Q: The target is an acyl-CoA thioester hydrolase from Pseudomonadota.

Target sequence: MSETTAPAAPTEPRGDLCIRTLAMPADTNANGDIFGGWLLSQMDVGGGVFAAKVAKSRTVTVAIEAMNFRKAVYVGDLVSVYAHLVRIGRTSMTVRLEAWVVRRREEQPILVTDGNFTYVSIDDDGRPQPIKRDGAITT

Starting nanobody, numbered sequentially along its chain: QVQLVESGGGLVQPGGSLRLSCAASRSLSDFLLMGWYRQAPGKERESVASHMLDDNIDYADSVKGRFTISRDNAKNTVYLQMNSLKPEDTAVYYCTTIGLERLKRSWGQGTQVTVSS

The two are predicted to dock like this:
């Protein structure tokens, strides 16, 4: 599109590093491009780890929204996923996830994709439960 | 607050050699990437050599086979061995790192390398 509606890209990661993973040849299409679905799965793994720590419980992903697909990921990229809390409700939280790569010939790290992932705390029966709020949430 | 201090630059004849050193204020294990850029007068700064993680090294095509990046973890020091130097290698050489956790890039002050007869 000639005019972007995406927010301006941040110049450095925000939040906590949650997962770092290597894009492998098995994750590519015939043109050598990493499948977007693979990247989303890595972001969701990272976000799930973050959400489980905040909720001190099992969590499930219930929504993904406000995604910005900014740059392609290639084989050999080491993808770093950062998470920060956008909001927290009674049983749910929304986490902003940022996927970053470093390329040796680029002076700046590259934000390749970011989006909001919403997680719900669940009990042992898989039912939503309140997130414990007896202390300050730290990120 | 990573500080990088380069040394080893100077004037050398074509075909000569120099070894650049970069002393880091932190353990080299704190870095995702350690490397060297250079900037010739009137040109954009370009990557020369980089070491990512333990065994992932990249060189600019113009220096392959002539330059070697290495490190000494005990001394928190990164090296650039430059052999078979050419006048086109004349530039200010900068040490650079990218922090492992925050992906923050840091730069040294630069050291001048001049290759001339």
């Amino acid at each position: 599109m000639s005019e972007t509606t995406a927010p301006a890209a941040p110049t450095e990661p925000r939040g906590d590093l949650c997962i770092r993973t290597l894009a492998m040849p098995a994750d590519t299409n015939a043109n050598g491009d990493i499948f977007g679905g693979w990247l989303l799965s890595q972001m969701d793994v990272g976000g799930g780890v973050f959400a489980a720590k905040v909720a001190k419980s099992r969590t499930v992903t219930v929504a993904i929204e406000a995604m910005n697909f900014r740059k392609a990921v290639y084989v050999g990229d080491l993808v770093s996923v950062y998470a920060h809390l956008v909001r927290i409700g009674r049983t749910s939280m929304t986490v902003r996830l940022e996927a970053w790569v470093v390329r040796r010939r680029e002076e700046q790290p590259i934000l390749v994709t970011d989006g909001n992932f919403t997680y719900v705390s669940i009990d042992d029966d898989g039912r939503p439960q309140p997130i414990k709020r007896d202390g300050a949430i730290t990120t | 607050q990573v500080q990088l201090v380069e040394s080893g630059g100077g004037l050398v004849q074509p075909g000569g050699s120099l070894r650049l050193s970069c002393a880091a204020s932190r353990s080299l294990s704190d870095f995702l990437l350690m490397g060297w850029y250079r900037q010739a007068p009137g040109k954009e700064r370009e990557s020369v050599a980089s070491h990512m993680l333990d065994d992932n090294i990249d060189y600019a095509d113009s220096v392959k086979g002539r330059f070697t990046i290495s490190r000494d973890n005990a001394k928190n020091t990164v090296y650039l061995q430059m052999n078979s130097l050419k006048p086109e290698d004349t530039a200010v050489y900068y040490c650079t790192t990218i922090g492992l956790e925050r992906l923050k890039r840091s730069w040294g002050q630069g050291t001048q390398v001049t290759v001339s007869s």

A: Every structure and binding effect discussed here is inferred by computation, not measured.

Q: Does R105Y in the binder's CDR3 loop help or hurt?

A: It is predicted to hurt badly, so the starting design remains the current lead. Binder Arg105 hydrogen-bonds to the backbone of target Glu106 and Glu107 and rests against Glu107. The tyrosine variant has no reliable bound arrangement to inspect, but a flexible, positive side chain with several hydrogen-bond donors plausibly suits this acidic loop better than a neutral ring.

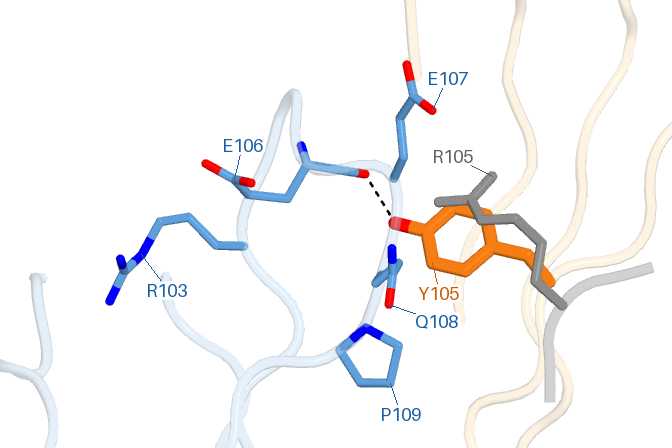
R105Y near target Glu106 and Glu107, with the old side chain gray, the new one orange and target residues blue. Dashes in these pictures mark polar contacts in a single prediction; some don't hold up in repeat predictions, and the text doesn't count them.

Q: Does M52Y in CDR2 compromise recognition of the target?

A: Yes, predicted recognition is severely compromised, and the edit is dropped. Binder Met52 lies against target Arg104, whereas the tyrosine variant cannot be placed on the target with confidence. That leaves the cause unexplained.

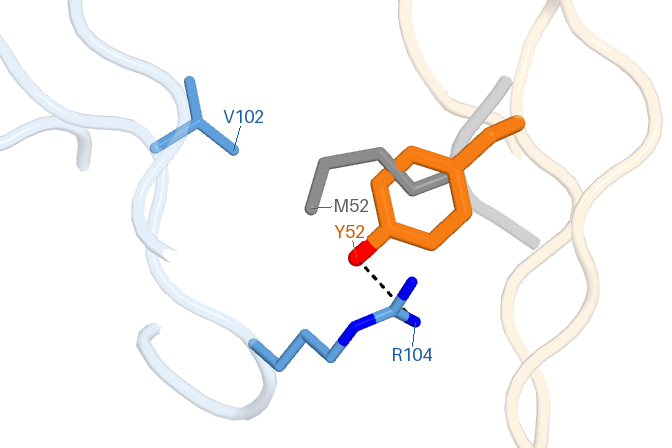
M52Y beside target Val102 and Arg104.

Q: Is L32V in CDR1 affinity-enhancing, affinity-reducing or affinity-neutral?

A: Affinity-enhancing, by prediction, and this variant becomes the current lead. Binder Leu32 touches target Val102, while the shorter valine sits against target Arg20 and Leu78. Elsewhere, binder Leu33, Ser50 and Met52 lose contact with target Arg104. Target Arg105 gains packing from binder Asp58 and a salt bridge from binder Asp61, though the binder's like-charged Lys64 also comes close. The smaller side chain may let the whole interface settle differently.

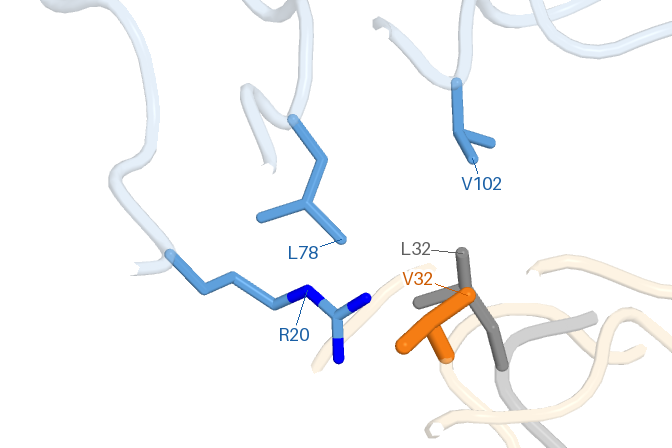
L32V with target Arg20, Leu78 and Val102.

Q: How does a variant with D58E in CDR2 and L103P in CDR3 compare with the current lead?

A: It is expected to fall far short, and neither edit is kept. Binder Asp58 lies against target Arg104 and Arg105, forming a salt bridge with the latter. Binder Leu103 nestles among target Pro13, Tyr82, Val102 and Pro109. No dependable complex emerges for the variant. Proline could distort CDR3 and give up hydrophobic packing, or the longer glutamate could misplace the charge, but their effects cannot be separated.

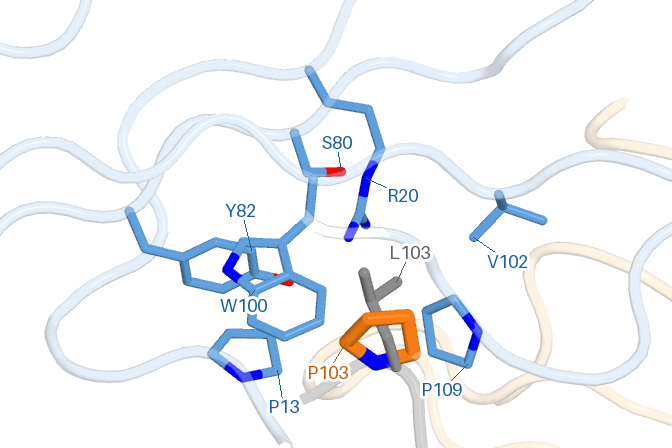
L103P with target residues including Pro13, Tyr82, Val102 and Pro109.

Q: What would you anticipate from D54P in CDR2 together with I98V in CDR3?

A: An improvement in predicted binding, so both join the current lead. Binder Asp54 has no stable target contact, while proline grazes target Leu22. Shortening binder Ile98 to valine leaves only a light touch on target Val102. Binder Leu53 also loses its packing against target Leu78, and binder Asp61 its salt bridge to target Arg105. Proline may stiffen CDR2 or suit a nonpolar neighbour better than aspartate does, but the contacts do not clearly explain the gain, and neither edit can take sole credit.

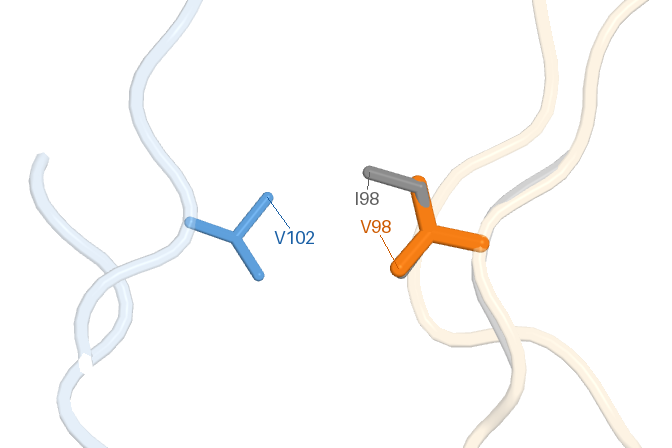
I98V beside target Val102.

Q: Is L33V in CDR1 plus Y59Q in CDR2 an upgrade?

A: No, it is a large predicted downgrade, and the current lead stands. Binder residue 33 only brushes target Val102 as either leucine or valine, and binder residue 59 keeps its backbone hydrogen bond to target Arg105. These unchanged contacts do not account for the loss.

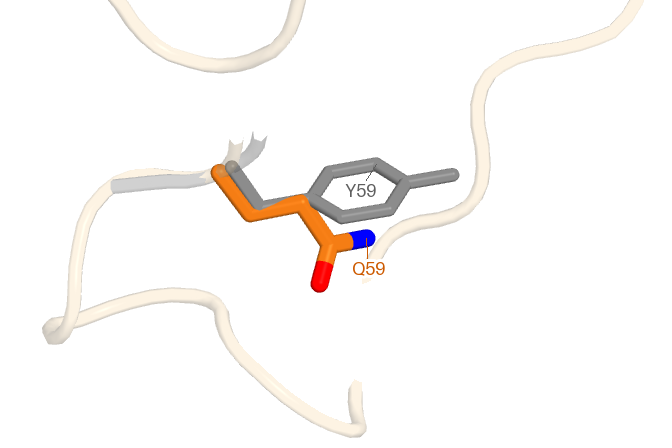
Y59Q, with no target residue near enough to be drawn.

Q: Does combining V32L with R105K help or hurt?

A: It hurts modelled binding greatly, so both are set aside. Restoring leucine at binder position 32 trades target Arg20 for Val102 while keeping Leu78. Lysine at binder position 105 touches target Glu107 and Gln108 and retains the hydrogen bond to the Glu107 backbone, but loses the one to Glu106.

Binder Tyr37 gains hydrogen bonds to the backbone of both glutamates, and binder Leu103 reaches target Trp100, yet these do not compensate. Undoing a favourable edit probably contributes, so the cost of lysine alone is unknown.

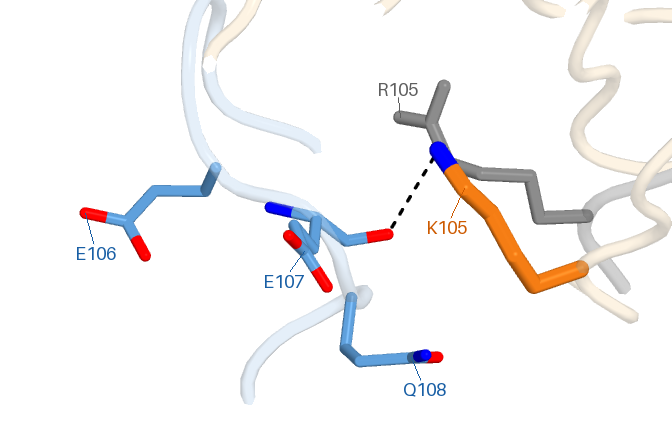
R105K with target Glu106, Glu107 and Gln108.

Q: Do L53D and Y59W, both in CDR2, compromise recognition?

A: Yes, recognition is predicted to suffer, and the pair is not retained. Binder Leu53 lightly touches target Leu22 and Leu78, whereas aspartate makes no lasting contact. Tryptophan at binder position 59 preserves the backbone hydrogen bond to target Arg105. A charge may be unwelcome beside two leucines, though the bulkier ring could also be responsible.

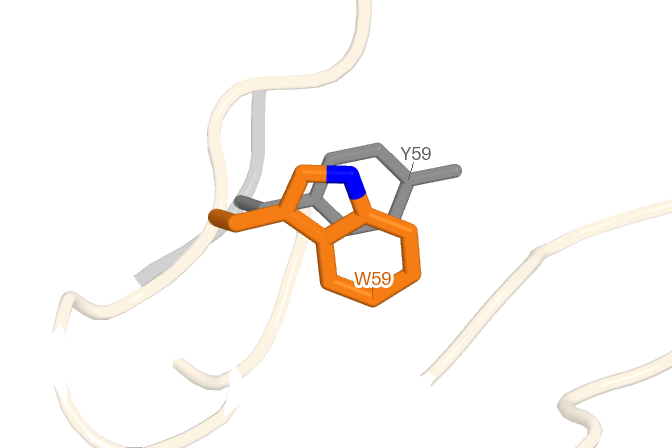
Y59W, with no target residue within drawing range.

Q: How would you categorise the effect of L33G on affinity?

A: As strongly affinity-reducing in the predictions, so leucine stays. Glycine gives up binder Leu33's faint contact with target Val102. Binder Tyr37 also loses a hydrogen bond to the backbone of target Arg105, and binder Met52 comes away from target Leu78. These wider losses suggest that Leu33 supports the binder's contact surface despite hardly meeting the target itself.

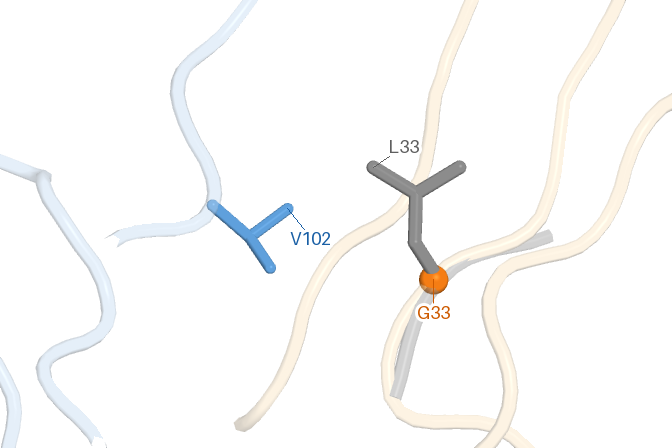
L33G near target Val102.

Q: How does R102L in CDR3 measure up against the current lead?

A: It is predicted to underperform by a wide margin and is discarded. Binder Arg102 hydrogen-bonds to the backbone of target Pro13 and Gly15 and lies against Pro13 and Tyr82. Leucine's side chain cannot make those bonds and merely skims Pro13 and Tyr82, while neighbouring binder Leu103 loses its hold on target Tyr82. The position seems to prefer a long side chain that can donate a hydrogen bond.

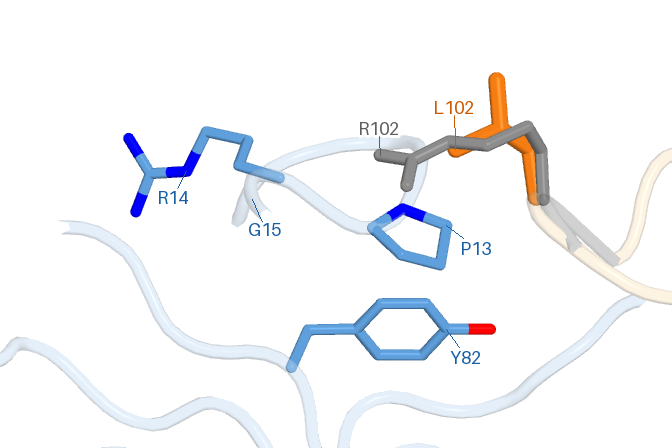
R102L with target Pro13, Gly15 and Tyr82.

Q: What would you expect of L100A in CDR3?

A: Better computed binding, which makes this variant the current lead. Binder residue 100 hydrogen-bonds to target Arg20 through its own backbone, so alanine keeps that bond. Meanwhile, binder Leu103 gains contact with target Trp100. Trimming a side chain that does no evident work at the interface may let CDR3 seat more closely.

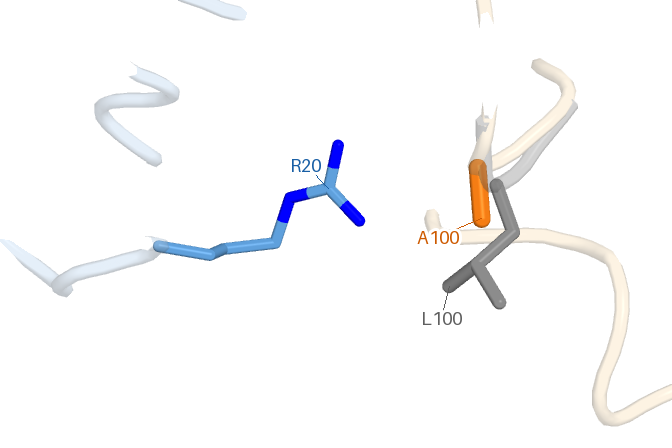
L100A beside target Arg20.

Q: Is V98T an upgrade?

A: No, it is more of a predicted sidegrade, and valine is retained. Both side chains only graze target Val102. Threonine has nearly the shape of valine, and so marginal a contact appears to tolerate its hydroxyl group.

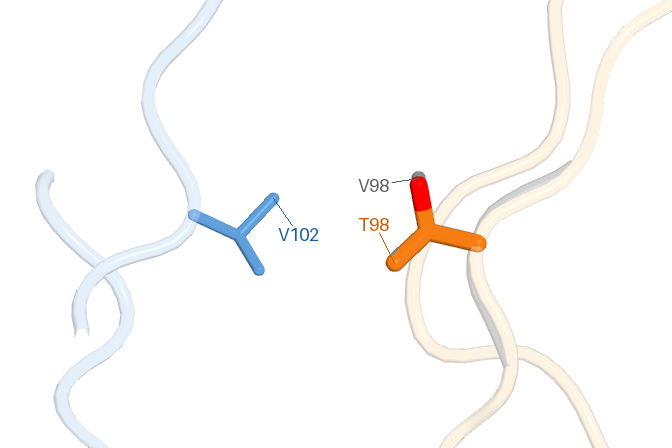
V98T next to target Val102.

Q: Does D58S help or hurt?

A: It is expected to hurt binding severely, so aspartate stays. In the current lead, binder Asp58 forms salt bridges with both target Arg104 and Arg105. Serine still touches Arg104 but loses both bridges. Since this edit stands alone, it points to the negative charge as the important feature.

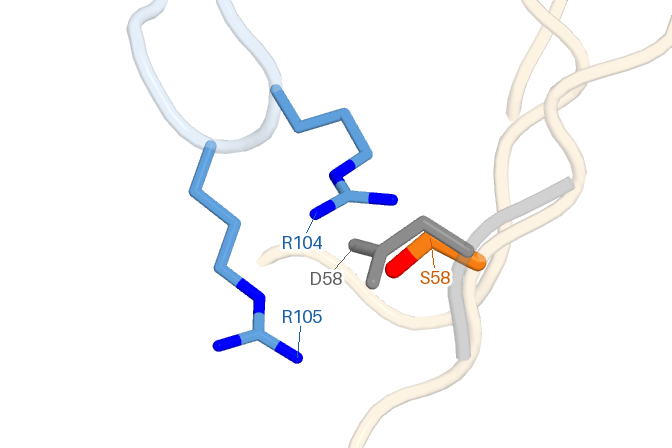
D58S with target Arg104 and Arg105.

Q: Does P54K compromise recognition?

A: No, modelled recognition is essentially unaffected, and the current lead keeps proline. Binder Pro54 now rests against target Leu22. Lysine touches that residue more faintly, while binder Leu53 gains packing against target Leu78. The changes may offset each other, and proline's rigidity does not appear essential here.

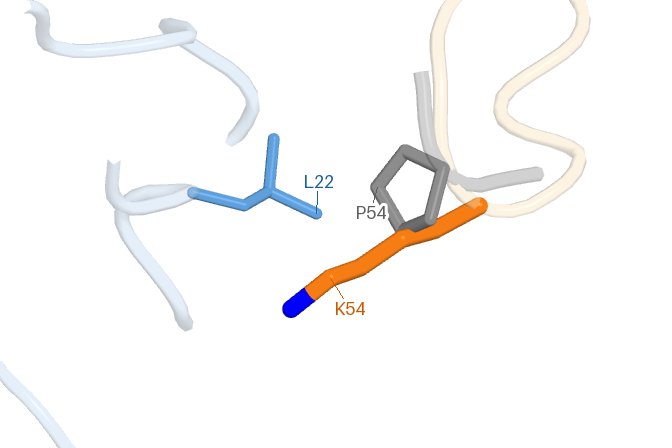
P54K beside target Leu22.

Q: Is R102K with L103M affinity-enhancing, affinity-reducing or neutral?

A: It is predicted to reduce affinity, so the pair is not carried forward. Binder Arg102 only brushes target Pro13 and Tyr82 in the current lead, whereas lysine hydrogen-bonds to the backbone of target Gly15. Methionine at binder position 103 meets the same target residues as leucine: Pro13, Tyr82, Trp100, Val102 and Pro109. The contacts offer no clear reason for the decline, and this variant alone cannot assign it to either edit.

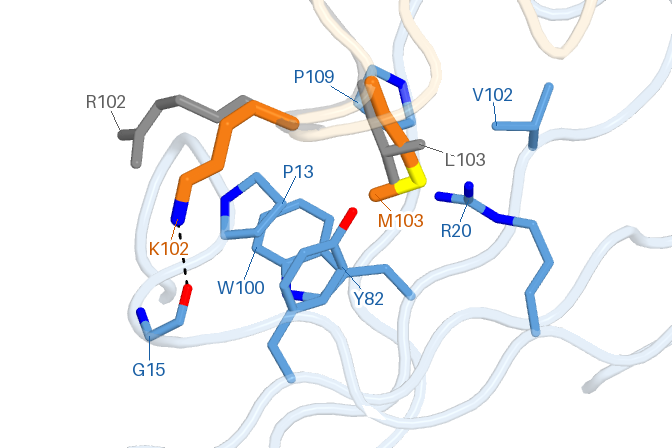
R102K and L103M with target residues including Pro13, Gly15, Tyr82 and Trp100.

Q: How does M52W compare with the current lead?

A: It probably matches it in predicted binding, and methionine stays. Binder Met52 sits against target Leu78 and Val102. Tryptophan instead hydrogen-bonds to the backbone of target Gly76 and leans on target Arg104, while binder Leu33 gains packing against target Val102. One set of contacts seems to replace another. Size alone is therefore unlikely to explain the poor prediction for tyrosine here, although that edit belongs to the starting design, with different surroundings.

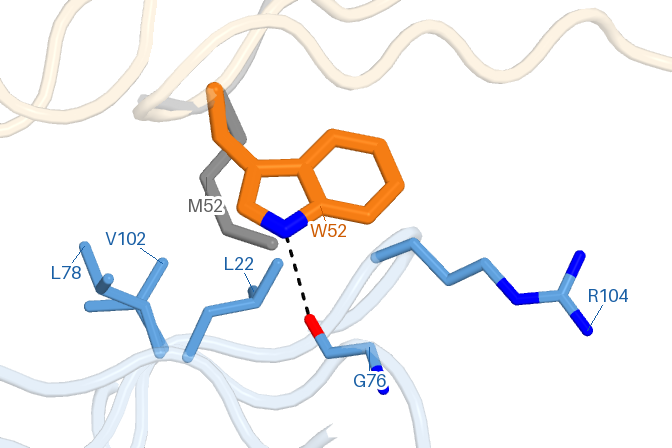
M52W with target residues including Gly76, Leu78, Val102 and Arg104.

Q: What outcome would you anticipate for L103Y together with R105H?

A: A steep decline in predicted binding, leaving the current lead unchanged. Binder Leu103 occupies the hydrophobic patch around target Tyr82 and Trp100, and binder Arg105 bonds to the backbone of target Glu106 and Glu107. The variant has no trustworthy placement on the target. Tyrosine may fit the patch poorly, and histidine is shorter than arginine and mostly uncharged, so either or both could be responsible.

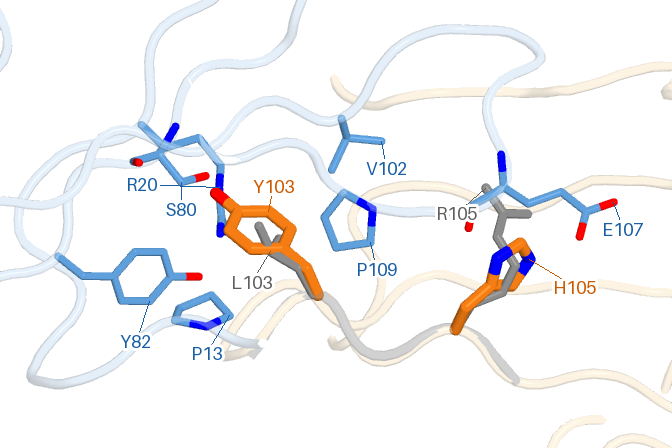
L103Y and R105H overlaid on the earlier design's pose, with target residues including Pro13, Tyr82 and Glu107.

Q: Is R102K on its own an upgrade?

A: No, the prediction is a sidegrade, and arginine is kept. Lysine again replaces light contacts with target Pro13 and Tyr82 with a hydrogen bond to the backbone of target Gly15. Unlike leucine, it preserves a long, positively charged donor. Its neutral result suggests that the decline with R102K and L103M comes from methionine, or from the combination.

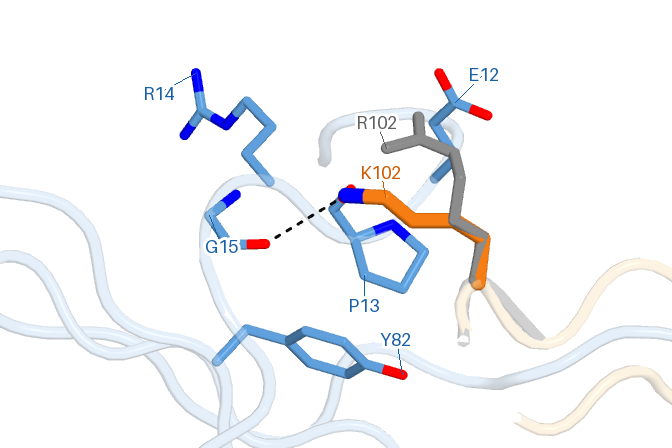
R102K with target residues including Pro13, Gly15 and Tyr82.

Q: Which design is best overall?

A: The one carrying L32V, D54P, I98V and L100A. It is predicted to bind far better than the starting nanobody, and its interface is modelled with confidence.

Final sequence: QVQLVESGGGLVQPGGSLRLSCAASRSLSDFVLMGWYRQAPGKERESVASHMLPDNIDYADSVKGRFTISRDNAKNTVYLQMNSLKPEDTAVYYCTTVGAERLKRSWGQGTQVTVSS

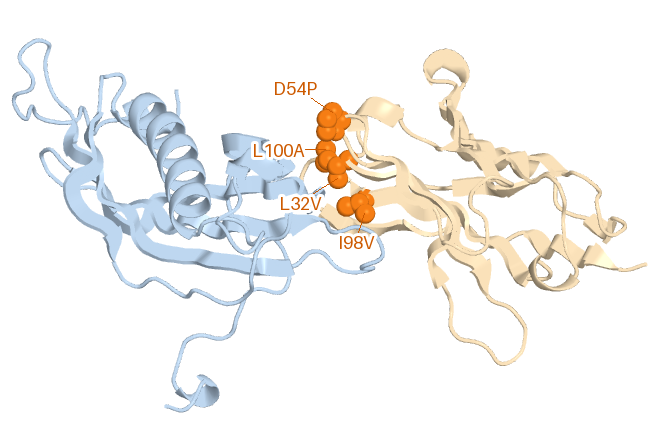
The whole final complex, with the target pale blue, the binder pale orange and side chains that differ from the start as orange spheres.

Q: What does this target want from a binder?

A: The predictions favour complementary charges along the target loop from Arg104 to Glu107. Aspartate at binder position 58 pairs with the target's two arginines. Arginine at binder position 105 bonds to the backbone of the two glutamates, while the binder's framework adds a salt bridge from Arg45 and packing from Tyr37 and Trp107, all to target Glu107.

They also favour leucine at binder position 103, against target Pro13, Tyr82, Trp100, Val102 and Pro109, with arginine or lysine beside it at binder position 102. Smaller side chains do better than leucine at two binder positions: valine at 32, against target Arg20 and Leu78, and alanine at 100, where the backbone makes the contact. There is some latitude at binder positions 52 (methionine or tryptophan), 54 (proline or lysine) and 98 (valine or threonine).

In the binder, the predictions argue against removing the charge at 58, stripping residue 33 to glycine, placing leucine at 102, or putting tyrosine at 52 or 105. Replacing binder Leu103 or Tyr59 also looks risky, though that evidence comes only from paired edits.